User: The target is a BlaI/MecI/CopY family transcriptional regulator from Aestuariimicrobium.

Target sequence: MAVLGELEHQVMRVVWDAHEPVSVRTVYEALVTHRELAYTTVMTVMDRLAKKGVLTREQQGRAWLYVPAQTQAAMVADEIVSLLEESGDQGMRVIGEFVARLPPELVEHARLCLGVRPAEVAPVRRRPGGSAAGVRSRPLR

Starting minibinder: NNNNKKKKKKKMIIMIKKAIAFYGEDGEEDEELIREAEEFARRYGASEEIRELLRKAARRLPPEDFRLLLEDLRRVANQ

Here is the predicted structure of the unmutated complex.
């Protein structure tokens, strides 16, 4: 799935938050209070999103009503996977860095999804602060 | 100023055509929307091509959506 631009993301946020099929007018009215935006620009963006398969639409009377093709979580997950694929042979390192940055509650959730439990292993403590010879500087006498 | 008017005309034609293509079928004729389209055309000196496109849009777009299109077109015309 291609990465969405800023306006496309804003449109998708409105569509996901609606929890029902929406018209272009509904999306326009939600966005125009927050930014300068032409009605025909919103029409063009939503038509493009439908052609990309990010939105689906059905006709009701003269108007098209739009629904998202997938949940926000699914779309964000697809974007993450795409970025990992673009990393090529660095993907394994990127996964490691990604996991290291997750908040603890998300790490725990990921473990549940994978069916993995933390190993019961004695904590590895860092070495005692060394008698490490620091750089020696002598105060004035 | 002839180049500026030609640019505005081309932009409005593109906008109206996109709006028409966006909707799937004509609705019933709405005399009020036709009058609004004619008032726009008279006030801004719209070409015959724009007049024909606006009449088609008035049949194709829901009334509130057509009025939003007219607001967009007024902004272009007033630039």

Expert: All structures and effects on binding discussed here are a model's predictions, with no experiment behind them.

User: The first trial is M15I. M15, in the binder's first helix, rests against target T40. What happens?

Expert: Predicted affinity is essentially unchanged, so the starting design remains the template, the best design so far on which changes are made. I15 also touches target T40, which suggests that either hydrophobic side chain can cover it in this setting.

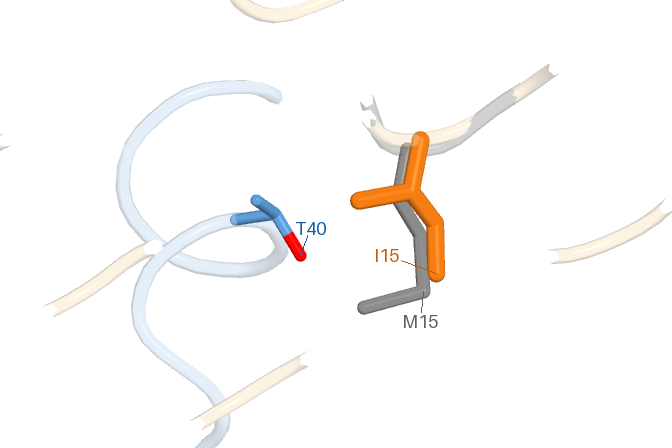
M15I beside target T40, with the old side chain gray, the new one orange and the target in blue. Dashes in these pictures mark polar contacts in a single prediction; the text counts only contacts that most of the models share.

User: What about A19Q+F22N in the same helix? Binder A19 touches target M43, while F22 lies against target V24, M43, D47 and Y66 and has a backbone hydrogen bond to W64.

Expert: Predicted binding is much weaker, and the pair is dropped. The binder cannot be placed reliably, so its new contacts are unknown. Putting polar amides against the greasy target M43 is probably costly, though the loss cannot be assigned to either change.

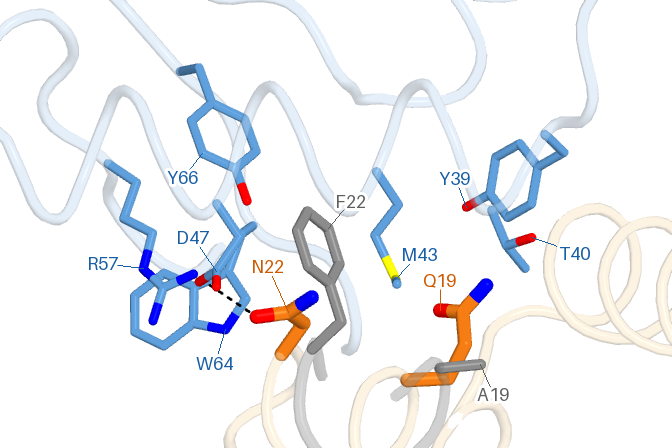
A19Q+F22N with target residues including M43, D47, W64 and Y66.

User: And F22N+P63Y? Binder F22 covers that patch around target M43, and P63, in the fourth helix, only grazes target R62.

Expert: Predicted affinity decreases, and the template stays. Binder N22 keeps only the contact with target M43, and Y63 finds no lasting partner. A small polar residue at 22 seems to cover the patch poorly, although removing the proline may also matter.

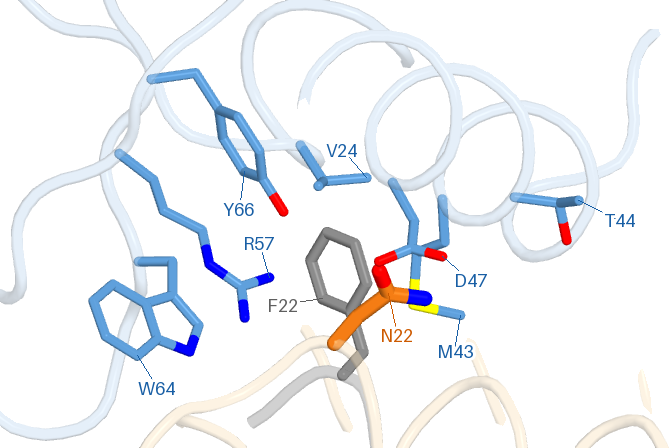
F22N amid target V24, M43, D47, W64 and Y66.

User: Next is F22L+D65E. Binder F22 sits on the same patch. D65, in the fourth helix, lies against target R25 and Y39, with a salt bridge to the first and a hydrogen bond to the second.

Expert: Predicted binding is stronger, and this becomes the template. Binder L22 retains target M43, D47 and the backbone bond to W64, but leaves V24 and Y66. Binder E65 touches target R25 and Y39 without the earlier polar bonds. Elsewhere, binder G24 gains a backbone-to-backbone hydrogen bond with target R62, and binder D72 settles against target T40. The pair may let the whole binder seat better.

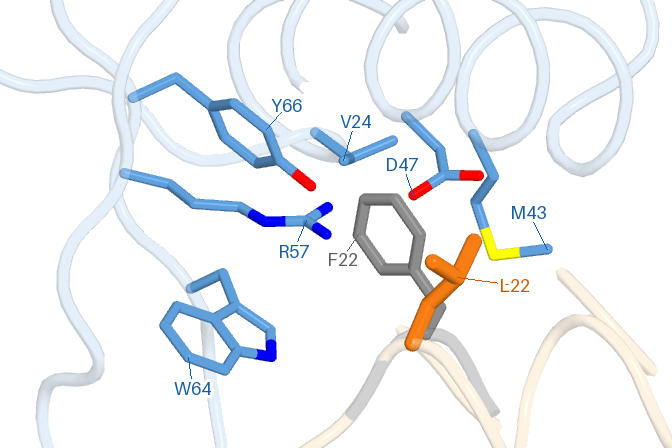
F22L facing target V24, M43, D47, W64 and Y66.

User: What does L22F do, with E65 kept? Binder L22 currently touches target M43 and D47 and has the backbone bond to W64.

Expert: It decreases predicted affinity, so L22 stays. The ring adds target V24, W64 and Y66, and binder E64 gains a salt bridge to target R25. However, binder G24 loses its bond to target R62, and binder M15 and D72 no longer pack against target T40. In this template, the larger ring may gain local contact at the expense of the fit elsewhere.

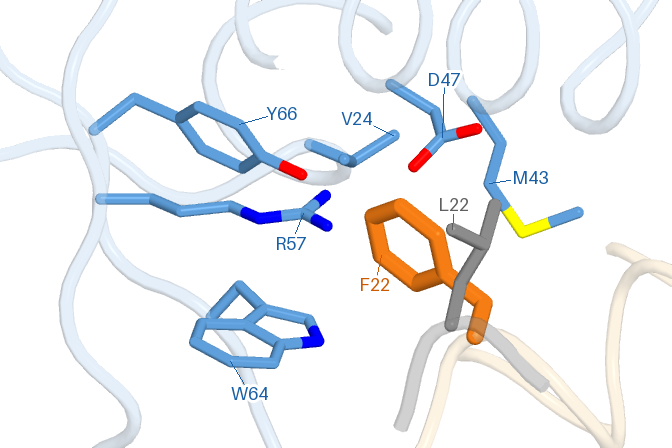
L22F near target V24, M43, D47, W64 and Y66.

User: How does M15T+R60D fare? Binder M15 meets target T40, and R60, in the third helix, just brushes target R62.

Expert: Predicted affinity decreases sharply, with no dependable arrangement of the complex, and neither change is kept. Threonine offers less hydrophobic surface, and both new residues are poorer helix formers, but these are only possible causes.

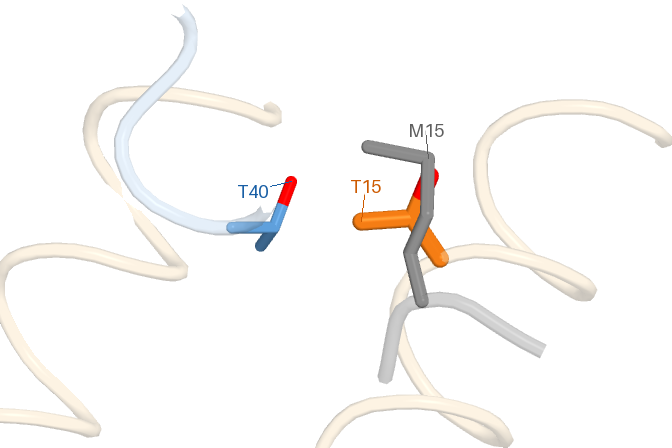
M15T next to target T40.

User: Consider L22P+E65Q. Binder L22 contacts target M43, D47 and, through a backbone bond, W64. Binder E65 lies along target R25 and Y39.

Expert: Binding is predicted to be far weaker, and the template stands. No trustworthy docking emerges. Proline probably distorts the first helix, and glutamine removes a negative charge beside target R25, so either could contribute.

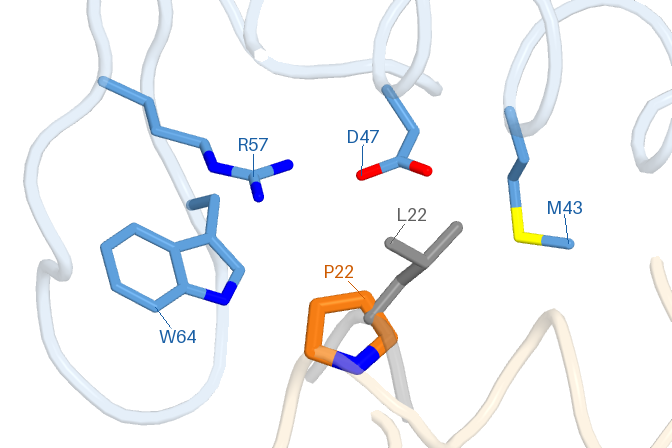
L22P laid onto the earlier design's pose, with target M43, D47, R57 and W64.

User: What about M15I on the present template, where binder M15 still leans on target T40?

Expert: This time predicted binding is weaker, so M15 remains. I15 touches target T40 too, and the contacts do not explain the difference. A change that is neutral in one background need not be neutral in another.

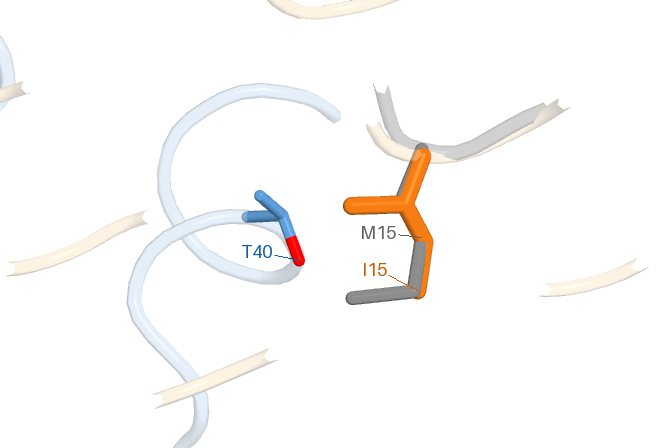
M15I alongside target T40.

User: And E65I alone? Binder E65 rests against target R25 and Y39.

Expert: There is a large decrease in predicted affinity, and E65 is retained. The binding position becomes uncertain. Both aspartate and glutamate support a modelled complex here, so an acidic side chain probably suits the positive target R25 in a way that a branched hydrocarbon cannot.

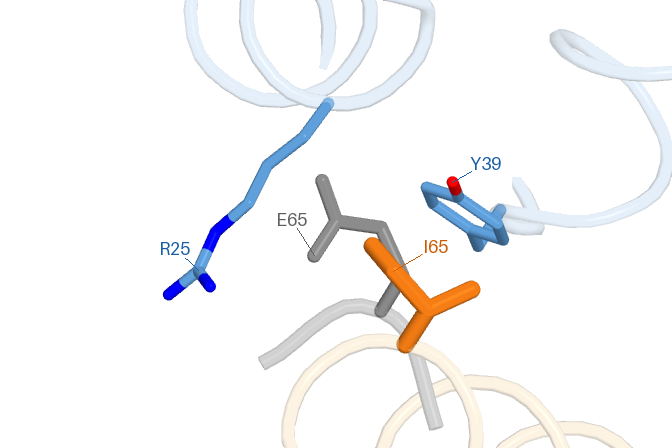
E65I with target R25 and Y39.

User: The next trial is L61A, in the loop before the fourth helix. Binder L61 has a backbone hydrogen bond to target R62.

Expert: Predicted affinity increases, and A61 joins the template. Its backbone bond persists, and binder E28 and A58 gain backbone bonds to target R62 as well. Binder Y23 shifts its packing from target A63 to M43, while binder M15 and D72 ease away from target T40. The smaller side chain may let the nearby backbone close around the target's arginine.

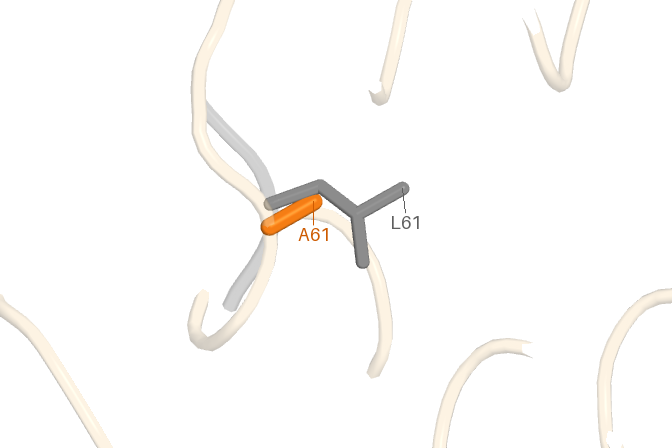
L61A, with no target residue near enough to be drawn.

User: What follows from L22V+L68A? Binder L22 touches target M43 and D47, and L68, in the fourth helix, nestles against target R25, Y28 and Y39.

Expert: Weaker predicted binding follows, and the pair is set aside. Binder V22 keeps both partners and has a backbone bond to target W64, but binder A68 reaches only target Y39. Among other shifts, binder E64 gains a salt bridge to target R25, while binder Y23 and E28 lose their hydrogen bonds to target Y39 and R62. Reduced coverage at 68 is a plausible cause, though it is not isolated.

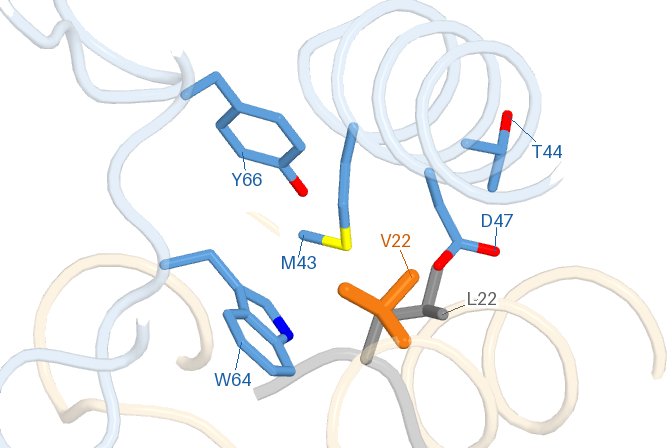
L22V among target M43, T44, D47, W64 and Y66.

User: And L68T by itself, replacing the binder leucine that touches target R25, Y28 and Y39?

Expert: Predicted binding is much weaker, with no reliable placement, so L68 stays. Size alone seems an incomplete explanation, since the alanine variant still docks. Threonine's polar, branched side chain may suit neither the helix nor the target's aromatic rings.

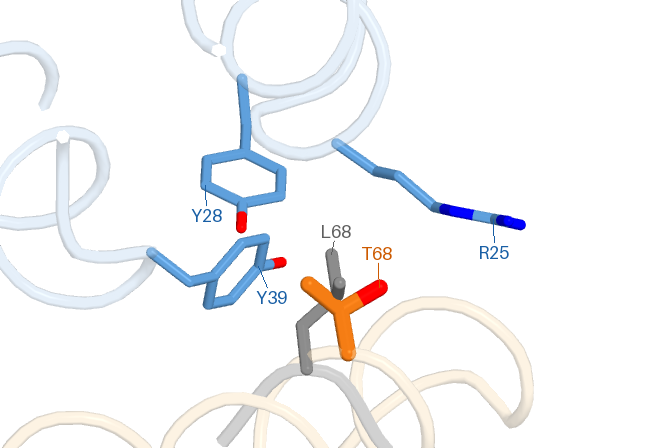
L68T beside target R25, Y28 and Y39.

User: How about R60K+D72Y? Binder R60 skims target R62. D72, in the fourth helix, touches target A38 and Y39 and hydrogen bonds to the backbone of Y39 and T40, as well as to the T40 side chain.

Expert: Predicted affinity decreases greatly, and the template is unchanged. The complex is too uncertain to read contacts from. A compact carboxylate is well suited to accepting hydrogen bonds from backbone amides, which bulky tyrosine probably cannot reproduce, although R60K may share the blame.

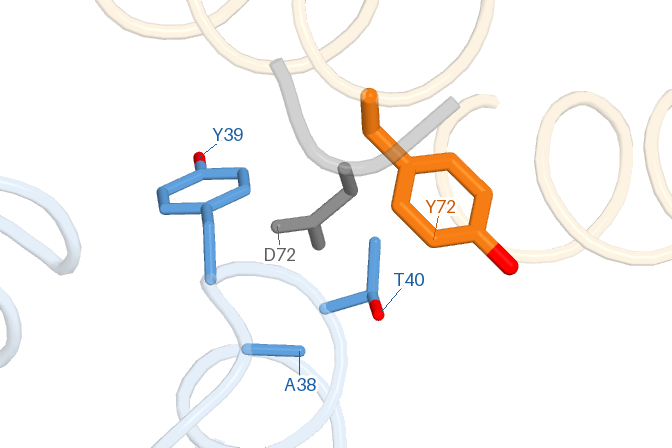
D72Y with target A38, Y39 and T40.

User: Next is M15I+L22F. Binder M15 now hardly reaches target T40, and L22 sits against target M43 and D47.

Expert: Together they give stronger predicted binding, and both enter the template. Binder I15 packs against target T40, while F22 covers target V24, M43, D47 and W64, with a backbone bond to W64. Binder Y23 gains a backbone bond to target Q59 but leaves M43, and binder L69 leaves target Y39. Each change alone lowered predicted affinity before L61A, so either the altered loop makes room for them or they help each other.

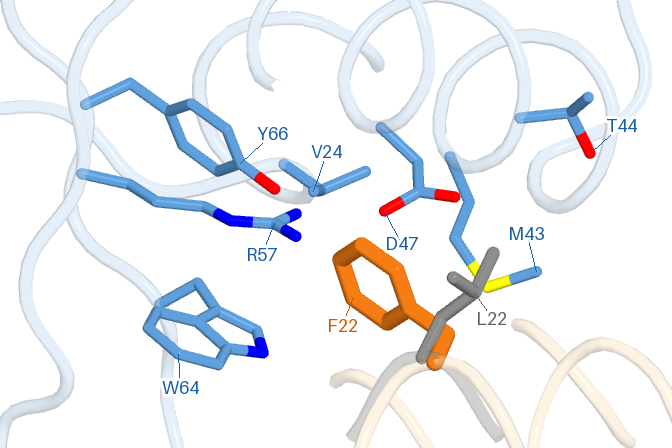
L22F surrounded by target residues including V24, M43, D47 and W64.

User: What of K11E+E52R, in the binder's first and third helices? Neither residue has a persistent target contact.

Expert: Predicted affinity stays about level, and the changes are not carried forward. The new side chains do not engage the target either, which probably explains why the charge reversals are tolerated.

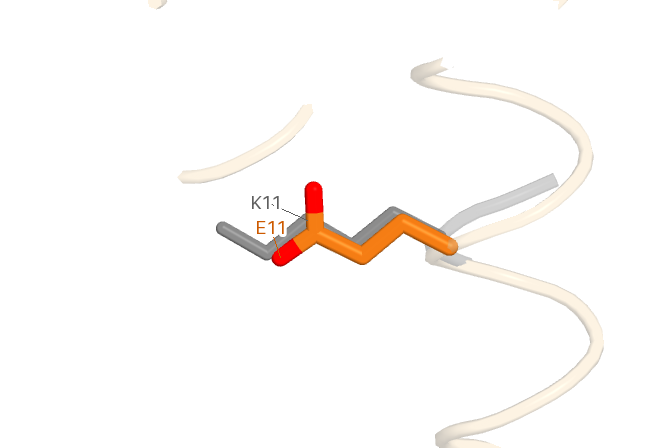
K11E, with no target residue close enough to appear.

User: And L68M+D72I? Binder L68 meets target R25, Y28 and Y39, while D72 touches target A38 and hydrogen bonds to Y39 and T40.

Expert: Far weaker binding is predicted, without a credible bound arrangement, and the pair is discarded. Isoleucine's side chain cannot make aspartate's hydrogen bonds, which fits the D72Y trial, but again a second change clouds the cause.

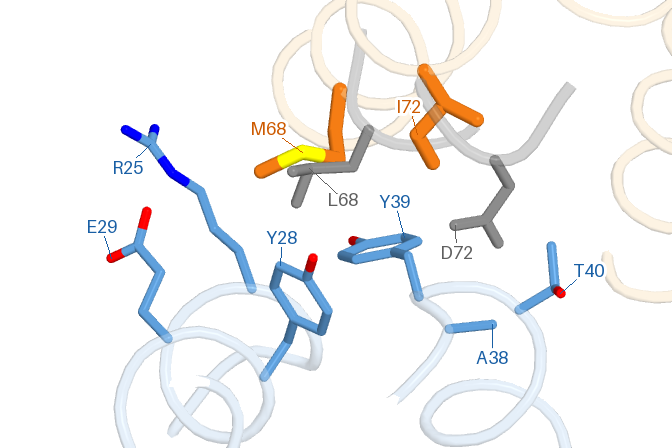
L68M+D72I opposite target R25, Y28, E29, A38, Y39 and T40.

User: What happens with A19I+L68F? Binder A19 touches target M43, and L68 lies on target R25, Y28 and Y39.

Expert: Predicted affinity decreases, so the template holds. Binder I19 reaches target Y39, T40 and M43, while F68 keeps the target tyrosines and trades R25 for E29. Binder F22 loses target D47, and binder Y23 and E28 lose their backbone bonds to target Q59 and R62. The added bulk may nudge the binder off those contacts.

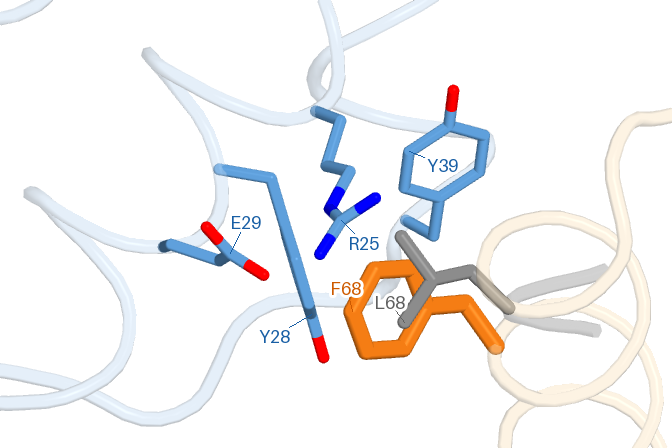
L68F near target R25, Y28, E29 and Y39.

User: How does R59N+L68E compare? Binder R59, in the third helix, has a backbone bond to target R62, and L68 again contacts target R25, Y28 and Y39.

Expert: Predicted binding is much weaker, and neither change is adopted. Binder N59 preserves the backbone bond. Binder E68 touches both tyrosines and forms a salt bridge with target R25, but sits near the negative target E29, and binder E65 loses its contact with R25. Repulsion and competition for the arginine may outweigh the new bridge, though R59N could contribute.

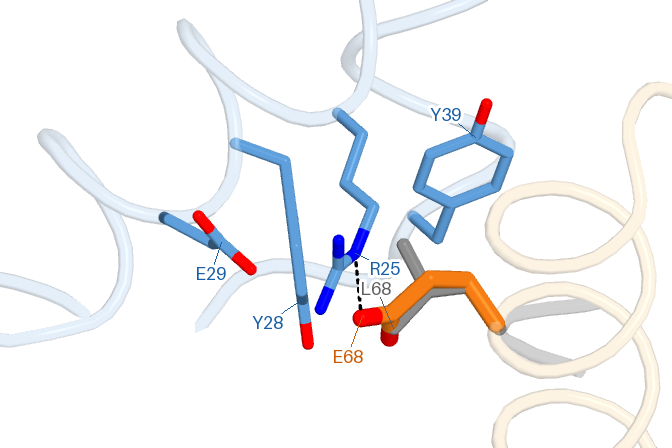
L68E facing target R25, Y28, E29 and Y39.

User: What about I34L, in the binder's second helix? I34 makes no consistent contact with the target.

Expert: There is no appreciable change in predicted affinity, and I34 stays. L34 likewise has no steady partner on the target, and so conservative a swap probably leaves the fold intact.

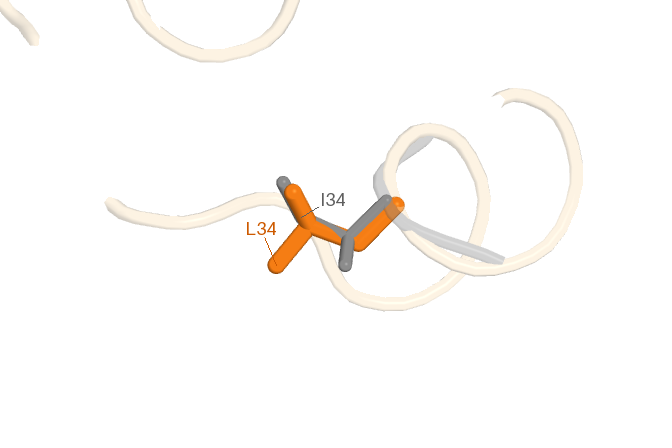
I34L, with no target residue within drawing range.

User: Which design is best overall, and what does this target want from a binder?

Expert: The best carries M15I+L61A+D65E, with position 22 back at its original phenylalanine. Its predicted binding is much stronger than the starting design's, and its interface is modelled with confidence.

Final sequence: NNNNKKKKKKKMIIIIKKAIAFYGEDGEEDEELIREAEEFARRYGASEEIRELLRKAARRAPPEEFRLLLEDLRRVANQ

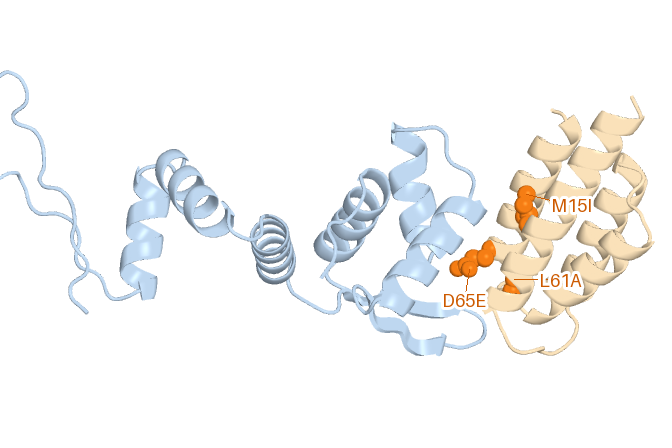
The whole final complex, with the target pale blue, the binder pale orange and the side chains changed by M15I+L61A+D65E as orange spheres.

On the binder's first helix, the predictions favor hydrophobic residues facing target T40 and M43: isoleucine or methionine at 15, a small alanine at 19, and phenylalanine or leucine at 22, with Y23 hydrogen bonding to target Y39. The better choice at 15 and 22 depends on the rest of the design. In the loop, they favor alanine at 61, which joins binder E28, A58 and R59 in holding target R62 through backbone bonds.

On the fourth helix, they favor an acidic residue at 65 beside target R25, leucine at 68 against target R25, Y28 and Y39, and aspartate at 72 for the backbone of target Y39 and T40. The evidence for binder positions 19 and 72 comes only from paired changes.

The predictions argue against isoleucine at 65 and threonine at 68. Less directly, they disfavor asparagine or proline at 22, extra bulk at 19 and 68 together, a negative charge at 68 near target E29, and giving up the carboxylate at 72.